Target, the NifU C-terminal domain-containing protein of the NIF iron-sulfur cluster assembly system (possibly one domain of it): MNKDLLKKKVESALEEIRPFLLSDGGDISLLSINDNIVKVQLMGNCVSCTVNQMTLKNGVEMTIKNHAPQIKEVISVE
Binder, the starting nanobody (VHH): QVQLVETGGGLVQPGGSLRLSCTASGFDDTSTSRTWYRQAPGKQRELVAVILVLFDMTNYTDSVRGRFTISRDNTKNMVYLQMNSLKPEDTAVYYCNVGSSESWGQGTQVTVSS

The two are predicted to dock like this:
Amino acid sequence: MNKDLLKKKVESALEEIRPFLLSDGGDISLLSINDNIVKVQLMGNCVSCTVNQMTLKNGVEMTIKNHAPQIKEVISVE
Amino acid sequence: QVQLVETGGGLVQPGGSLRLSCTASGFDDTSTSRTWYRQAPGKQRELVAVILVLFDMTNYTDSVRGRFTISRDNTKNMVYLQMNSLKPEDTAVYYCNVGSSESWGQGTQVTVSS
Repeated sequence: MNKDLLKKKVESALEEIRPFLLSDGGDISLLSINDNIVKVQLMGNCVSCTVNQMTLKNGVEMTIKNHAPQIKEVISVE
Repeated sequence: QVQLVETGGGLVQPGGSLRLSCTASGFDDTSTSRTWYRQAPGKQRELVAVILVLFDMTNYTDSVRGRFTISRDNTKNMVYLQMNSLKPEDTAVYYCNVGSSESWGQGTQVTVSS
């Protein structure tokens, strides 16, 4: 239950971000959630066309933490 | 639960402008995305614009980039779409969404015709 709820909250955050990425031909997927650390993968060829990667990574992390405040860190895997 | 009301559509000539408004209620306070979609007859609903309100980061589908502007009002939970330089191919029913909700409003019809 609590792990399933946490996953649902993280996935809801990713769904809010996905339209932004899809506009540039990108996408995002959830890889894992362990010890309140989220790993995601940014996909697609043009995720940096309008926003640099550091700004995007920070925005993804803040959105996830807004949905799931217990998350301590979000790691973007290449 | 989520309720969305789109207004501001109408009939306009090519080159004209319209401003759409979306009033949203019943959404989770953690929702940070606001989007506009449109659906023309015989086509699938397509993304038009998105704003991530925590940072005011915006993006647009290529066909409207430079002509449309998405914005929001901090005090009223409203989302706007300013549409300039309208073309006949912009004719569609326009829908807003909040937080990737599966709820949809009735939409607002935009018709661009000479």

Residues are numbered straight along each chain as shown, not by an antibody scheme. The structures and the outcomes below all came from computation; nothing here was measured at the bench.

The site is mostly helical. Its middle is greasy, with the target's Pro19, Phe20 and Met62, and Gly59 leaves a flat spot beside Met62. Around that lie acidic residues (Glu15, Glu16, Asp24) and polar ones (Ser12, Ser23, Asn66, His67), with Thr50 on a loop. In the starting model, the binder's CDR1 ran along Glu16, Asn66 and His67, with the backbones of Thr30, Thr32 and Ser33 all hydrogen bonding there. CDR2 covered the greasy middle with Val50, Leu52, Phe55 and Met57, while Asn59 hydrogen bonded to Asp24 and to the backbone of Phe20. Framework residue Arg65 made a salt bridge with Asp24, and Leu47 sat against Pro19. CDR3 did little.

Each step below is compared with the reference, meaning the best design up to that point.

Step 1 paired two swaps, L54I in CDR2 and G99S in CDR3. Predicted affinity was about the same, so the starting design stayed the reference. Leu54 had only light contact with the target's Met62, Thr63 and Asn66; Ile54 settled more firmly against Asn66. Gly99 had been close to Glu16 without doing much, and Ser99 hydrogen bonded to it. Against that, the binder's Asn59 lost its packing on Ser23. The small gains and the loss may simply have offset each other.

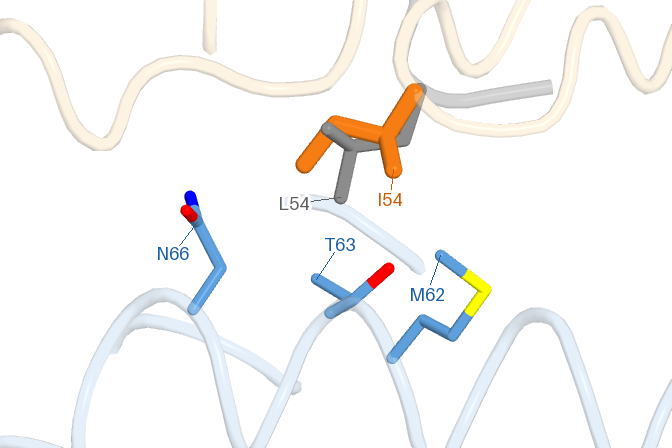
Close-up of L54I with the target's Met62, Thr63 and Asn66; the old side chain is gray, the new one orange and the target blue. Throughout, dashed lines are the polar contacts of just the one model drawn; the text counts only contacts that most of the models share.

Step 2 put two swaps into CDR1, T30I and T35Y. Together they were predicted to be very harmful, and the reference was kept. Thr30 had packed on the target's His67, and its backbone had hydrogen bonded to Asn66 and His67. Thr35 had only grazed Pro19. With both changed, the model no longer settled on a trustworthy pose, so there are no new contacts to read. A greasy Ile among polar neighbors is one plausible problem, but the pair was never split.

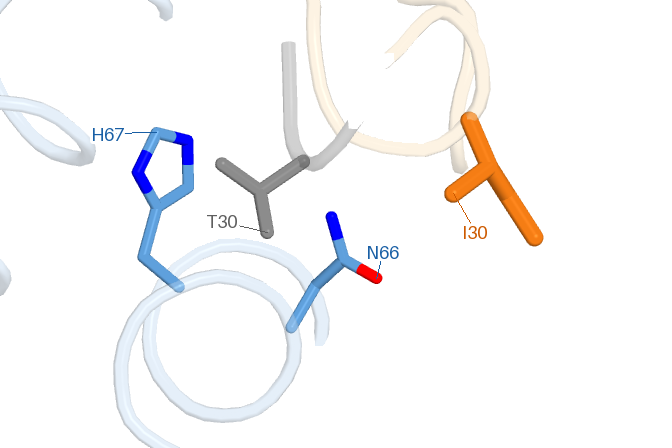
Close-up of T30I, laid onto the earlier design's pose, with the target's Asn66 and His67.

Step 3 combined F55W in CDR2 with G99S in CDR3. This was predicted to be harmless but no better, and the reference did not move. Phe55 had packed on the target's Gly59 and Met62; Trp55 kept both and added Thr63. Ser99 again hydrogen bonded to Glu16, Asn59 gained a hydrogen bond to Thr50, and Arg65 packed on Thr50. The contact list grew while the prediction stood still, and the contacts don't say why.

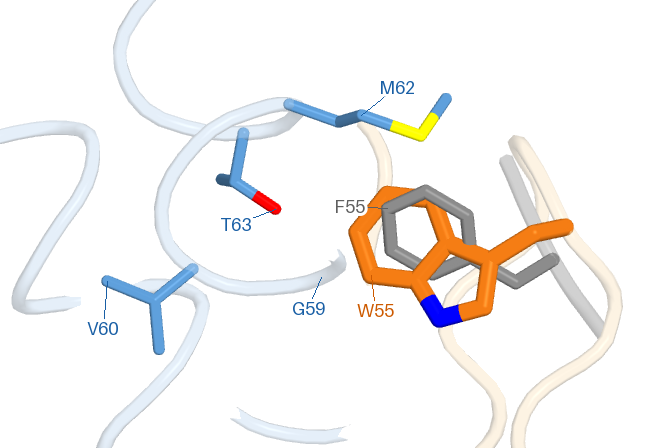
Close-up of F55W with the target's Gly59, Val60, Met62 and Thr63.

Step 4 was a single swap at the start of CDR2, V50D. Predicted affinity was far lower, and the reference stayed. Val50 had packed on the target's Phe20, and with Asp there the model lost its confident pose. Since this swap was alone, the drop belongs to it. The likely reason is that a negative charge is a poor partner for an aromatic, greasy surface.

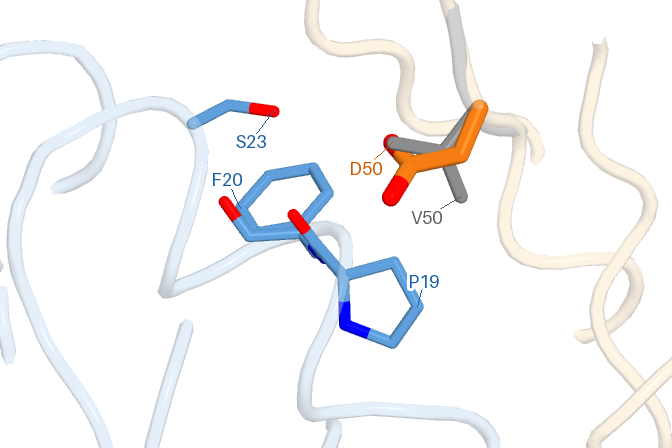
Close-up of V50D, laid onto the earlier design's pose, with the target's Pro19, Phe20 and Ser23.

Step 5 joined S33D in CDR1 to L54S in CDR2. The pair was predicted to be very harmful, leaving the reference as it was. Ser33 had packed on the target's Glu16 and hydrogen bonded to it through its backbone, while Leu54 had lightly touched Met62, Thr63 and Asn66. No dependable pose came back. Asp33 would place one negative charge next to another, which probably hurt, though the share due to Ser54 is unknown.

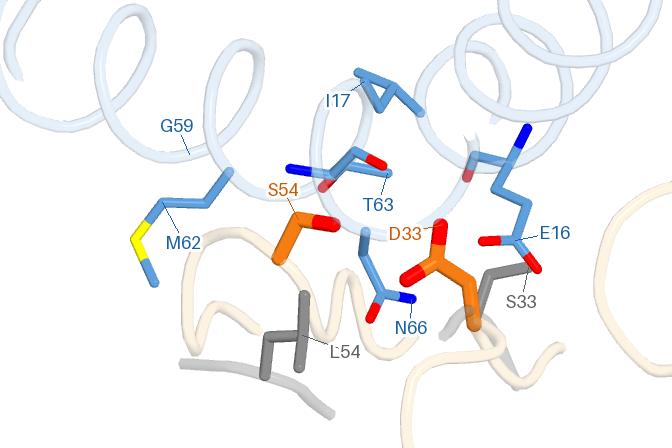
Close-up of S33D and L54S, laid onto the earlier design's pose, with the target's Glu16, Ile17, Gly59, Met62, Thr63 and Asn66.

Step 6 brought together S31I in CDR1 and S100Y in CDR3. Predicted affinity was higher, and this design became the new reference. Both serines had been near the target without much contact, Ser31 by Glu16 and Ser100 by Glu15 and Glu16. Ile31 now packed on Glu16. Tyr100 packed on Ser12, Glu15 and Glu16 and hydrogen bonded to Ser12. Larger side chains probably filled space the serines had left open, but the two swaps were not tested apart.

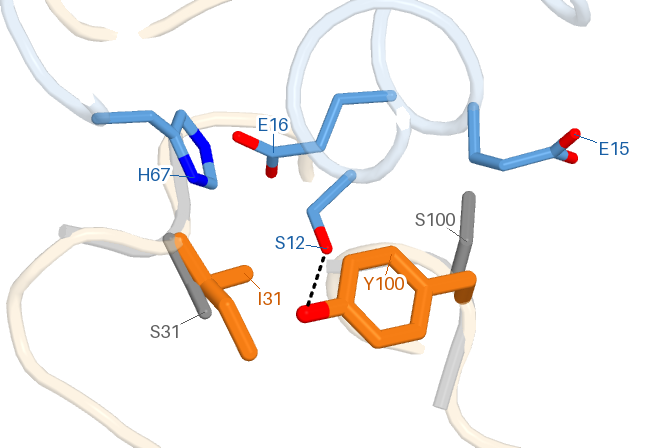
Close-up of S31I and S100Y with the target's Ser12, Glu15, Glu16 and His67.

Step 7 made two swaps on that reference, S33K in CDR1 and N59R in CDR2. They were predicted to be very harmful together, so the reference held. Ser33 had been hydrogen bonding to the target's Glu16 through both backbone and side chain. Asn59 had hydrogen bonded to Asp24 and the backbone of Phe20, and packed on Phe20 and Ser23. The pose was lost. Both new residues are positive and sit near acidic ones, so charge alone would not have predicted this; their greater length may have been the trouble.

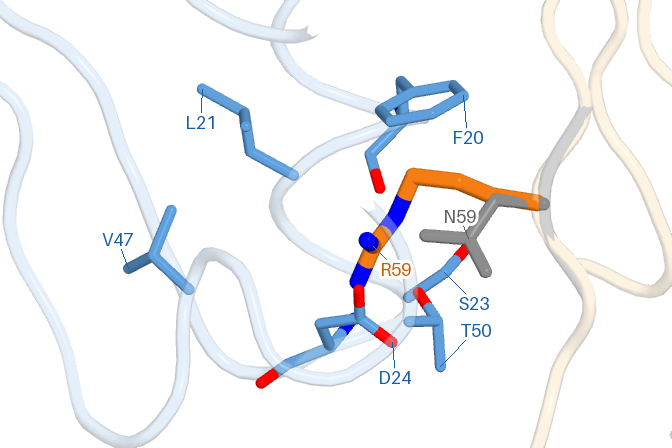
Close-up of N59R, laid onto the earlier design's pose, with the target's Phe20, Leu21, Ser23, Asp24, Val47 and Thr50.

Step 8 tried L54W alone in CDR2. Predicted affinity was lower, and the reference was unchanged. Leu54 by now packed on the target's Met62 and Asn66; Trp54 kept only Asn66. Elsewhere, the backbone of Thr30 lost its hydrogen bond to His67, and Tyr100 no longer packed on Glu16. Trp is probably too bulky to sit here without disturbing its neighbors.

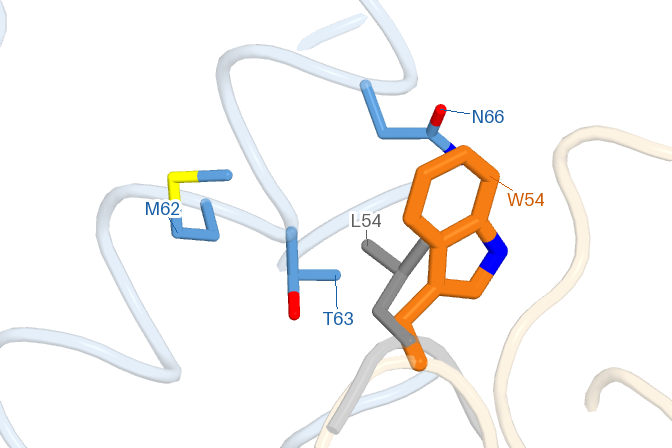
Close-up of L54W with the target's Met62, Thr63 and Asn66.

Step 9 was another lone CDR2 swap, L52I. It was predicted to be harmless, with affinity about level, and the reference stayed put. Leu52 had packed on the target's Phe20, whereas Ile52 made only light contact with Glu16, Phe20 and Thr63. The two side chains are equally greasy and nearly the same size, which may be why so little changed.

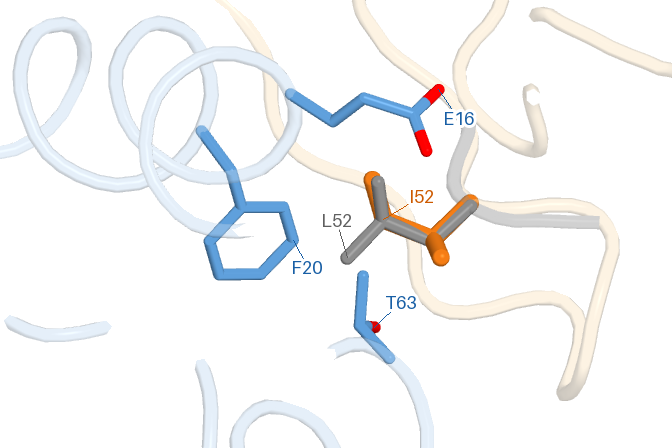
Close-up of L52I with the target's Glu16, Phe20 and Thr63.

Step 10 changed one CDR1 residue, S33N. Predicted affinity barely differed, and the reference was kept. Ser33 had hydrogen bonded to the target's Glu16 with both its backbone and its side chain. Asn33 kept the backbone bond and the packing, but its side chain now bonded to the backbone of Glu16. One small, neutral, polar residue seems to have stood in for another.

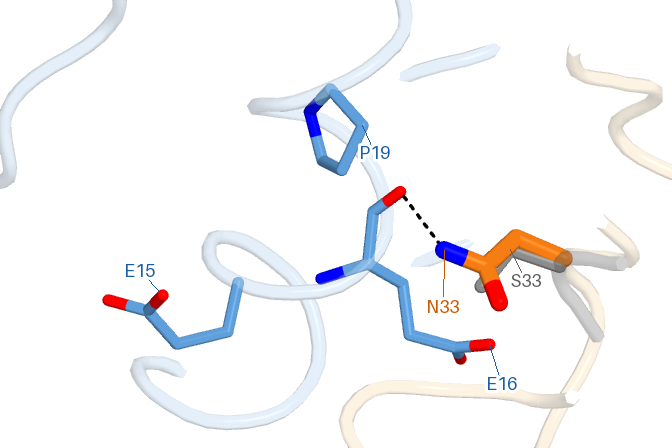
Close-up of S33N with the target's Glu15, Glu16 and Pro19.

Step 11 made four swaps at once: T30N and S33K in CDR1, L54V and M57V in CDR2. The set was predicted to be very harmful, and the reference survived. These positions had covered much of the site: Thr30 on the target's Asn66 and His67, Ser33 on Glu16, Leu54 on Met62 and Asn66, and Met57 on Phe20. No reliable pose remained. With four changes together, the blame can't be assigned.

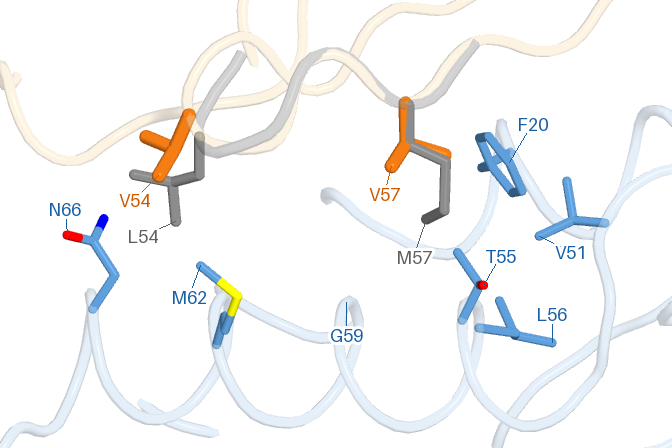
Close-up of L54V and M57V, laid onto the earlier design's pose, with the target's Phe20, Val51, Thr55, Leu56, Gly59, Met62 and Asn66.

Step 12 was a single CDR2 swap, F55L. Predicted affinity was higher, and the design became the reference. Phe55 had packed on the target's Gly59 and Met62; Leu55 packed on Asn58 and Met62. The binder's Met57 gained packing on Thr55 and Leu56, while Tyr100 lost its hydrogen bond to Ser12. A smaller greasy side chain may suit Met62 while leaving its neighbor Met57 more room.

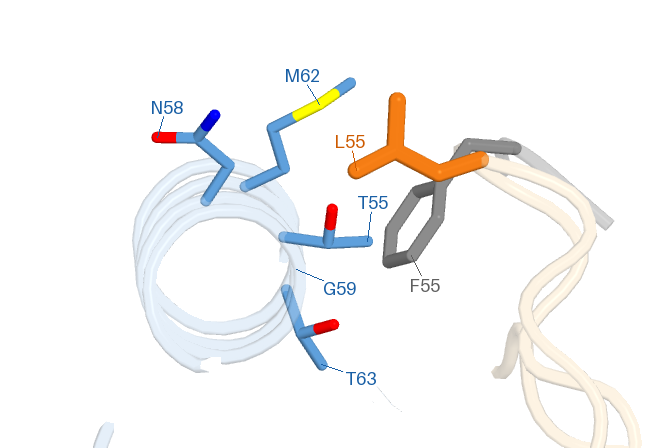
Close-up of F55L with the target's Thr55, Asn58, Gly59, Met62 and Thr63.

Step 13 carried four swaps, D29S in CDR1 and L52I, V53L and L55V in CDR2. As a set they were predicted to be helpful, and the result became the reference. Val55 packed on the target's Gly59 and Met62, where Leu55 had used Asn58 and Met62. Val50 gained packing on Pro19. On the other side of the ledger, Ile52 swapped its packing on Phe20 for light contact with Glu16 and Thr63, and the side chain of Thr32 lost its hydrogen bond to Glu16. Asp29 had only brushed Asn66, Ser29 had no steady contact, and residue 53 had none before or after. The contacts don't clearly account for the gain, and no one swap can claim it.

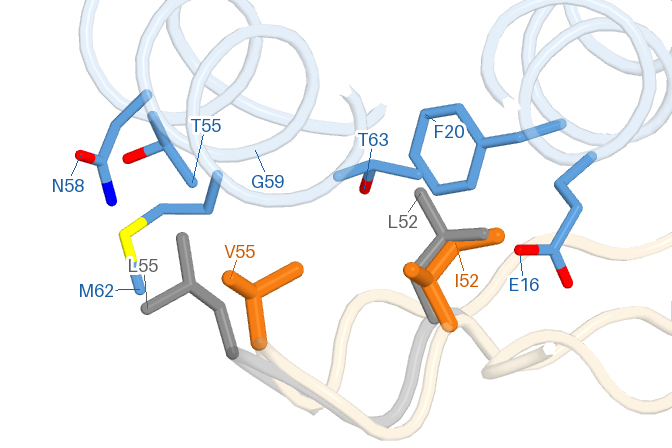
Close-up of L52I and L55V with the target's Glu16, Phe20, Thr55, Asn58, Gly59, Met62 and Thr63.

Step 14 tested T58F alone in CDR2. It was predicted to be harmless, no more, and the reference stayed. Thr58 had made faint contact with the target's Phe20 and Thr50, and Phe58 did the same despite its size. Ile52 picked up packing on Ile17. The new ring probably found little target surface to cover.

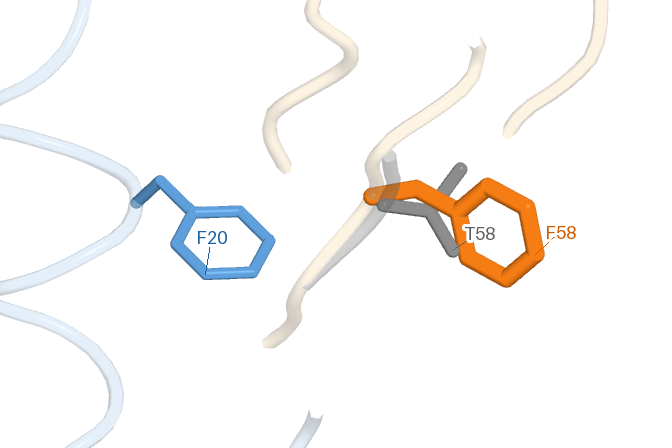
Close-up of T58F with the target's Phe20.

Step 15 introduced two phenylalanines, I31F in CDR1 and L54F in CDR2. Predicted affinity was far lower, so the reference remained. Phe31 still packed on the target's Glu16, and Phe54 kept Met62 and Asn66 while adding Thr63. The damage showed elsewhere: Val50 lost Pro19, Val55 traded Met62 for Thr55 and Asn58, and Asn59 stopped packing on Thr50. Added bulk may have shifted CDR2, but these losses look modest for so large a drop.

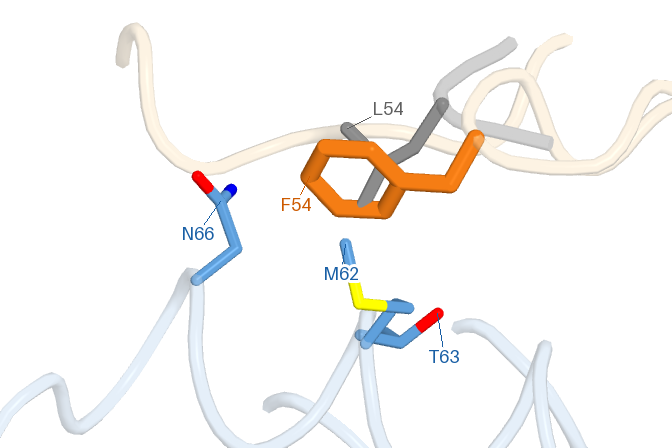
Close-up of L54F with the target's Met62, Thr63 and Asn66.

Step 16 paired L54V in CDR2 with G99L in CDR3. The two were predicted to be very harmful together, and the reference was retained. Leu54 had packed on the target's Met62 and Asn66, while the shorter Val54 only skimmed Met62 and Thr63. Leu99 touched Glu16 no better than Gly99 had, and Thr30 lost its packing on His67. Some contacts were gained too, including Ile52 on Phe20, so the list doesn't explain the size of the fall.

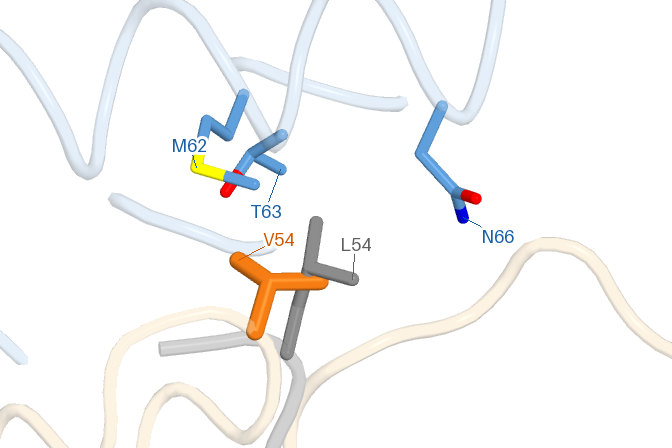
Close-up of L54V with the target's Met62, Thr63 and Asn66.

Step 17 was N59G, alone in CDR2. Predicted affinity was lower, and the reference stood. Asn59 had hydrogen bonded to the target's Asp24, Thr50 and the backbone of Phe20, and had packed on Phe20, Ser23 and Thr50. Gly59 left only slight contact with Phe20 and Ser23, although Tyr100 regained its hydrogen bond to Ser12. Glycine has no side chain to make those bonds, which probably explains the loss.

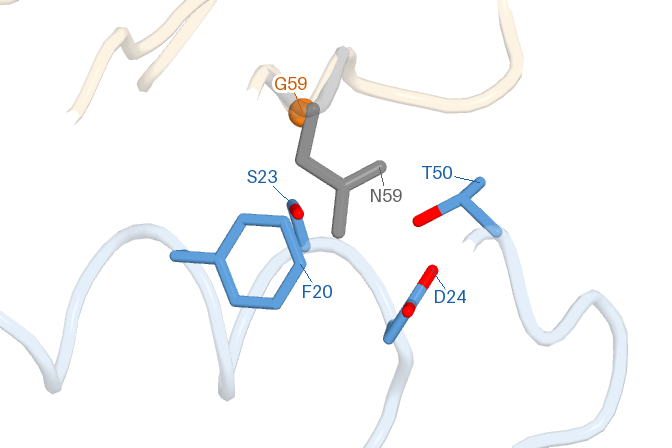
Close-up of N59G with the target's Phe20, Ser23, Asp24 and Thr50.

The best design overall was the one from step 13, with predicted affinity far higher than the start: QVQLVETGGGLVQPGGSLRLSCTASGFDSTITSRTWYRQAPGKQRELVAVIILLVDMTNYTDSVRGRFTISRDNTKNMVYLQMNSLKPEDTAVYYCNVGYSESWGQGTQVTVSS

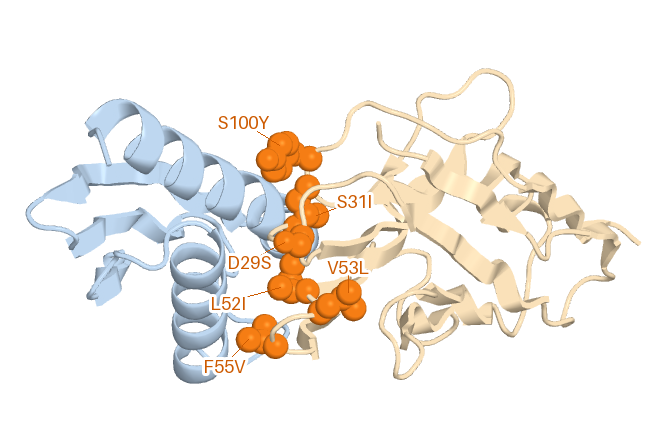
The whole final complex, with the target pale blue, the binder pale orange and the side chains that differ from the start as orange spheres.

So what does this target want from a binder? Over its greasy patch, the predictions favor modest, uncharged side chains. Position 50 should stay greasy, since Asp alone was ruinous in the model. At 55, Leu beat Phe on its own, and Val was part of a better set, so compact aliphatics look preferable to big rings facing Gly59 and Met62. Leu or Ile both serve at 52. Leu54 is worth keeping: Trp was worse alone, Ile was neutral alongside G99S, and Ser, Val and Phe appeared only in combinations that failed.

Around the edge, the predictions favor neutral polar groups that can hydrogen bond. Asn59 reaches Asp24, Thr50 and the backbone of Phe20, and removing its side chain cost affinity in the model. Ser or Asn suits position 33 beside Glu16; Asp and Lys there appeared only in failing combinations, so avoiding them is sensible but unproven. The same caution covers replacing Thr30, whose backbone holds Asn66 and His67. Arg65 was never changed, and its salt bridge with Asp24 is a good reason to leave it alone. Finally, Ile31 and Tyr100 are favored as a pair for covering Glu16, Glu15 and Ser12, though which of them matters more remains open.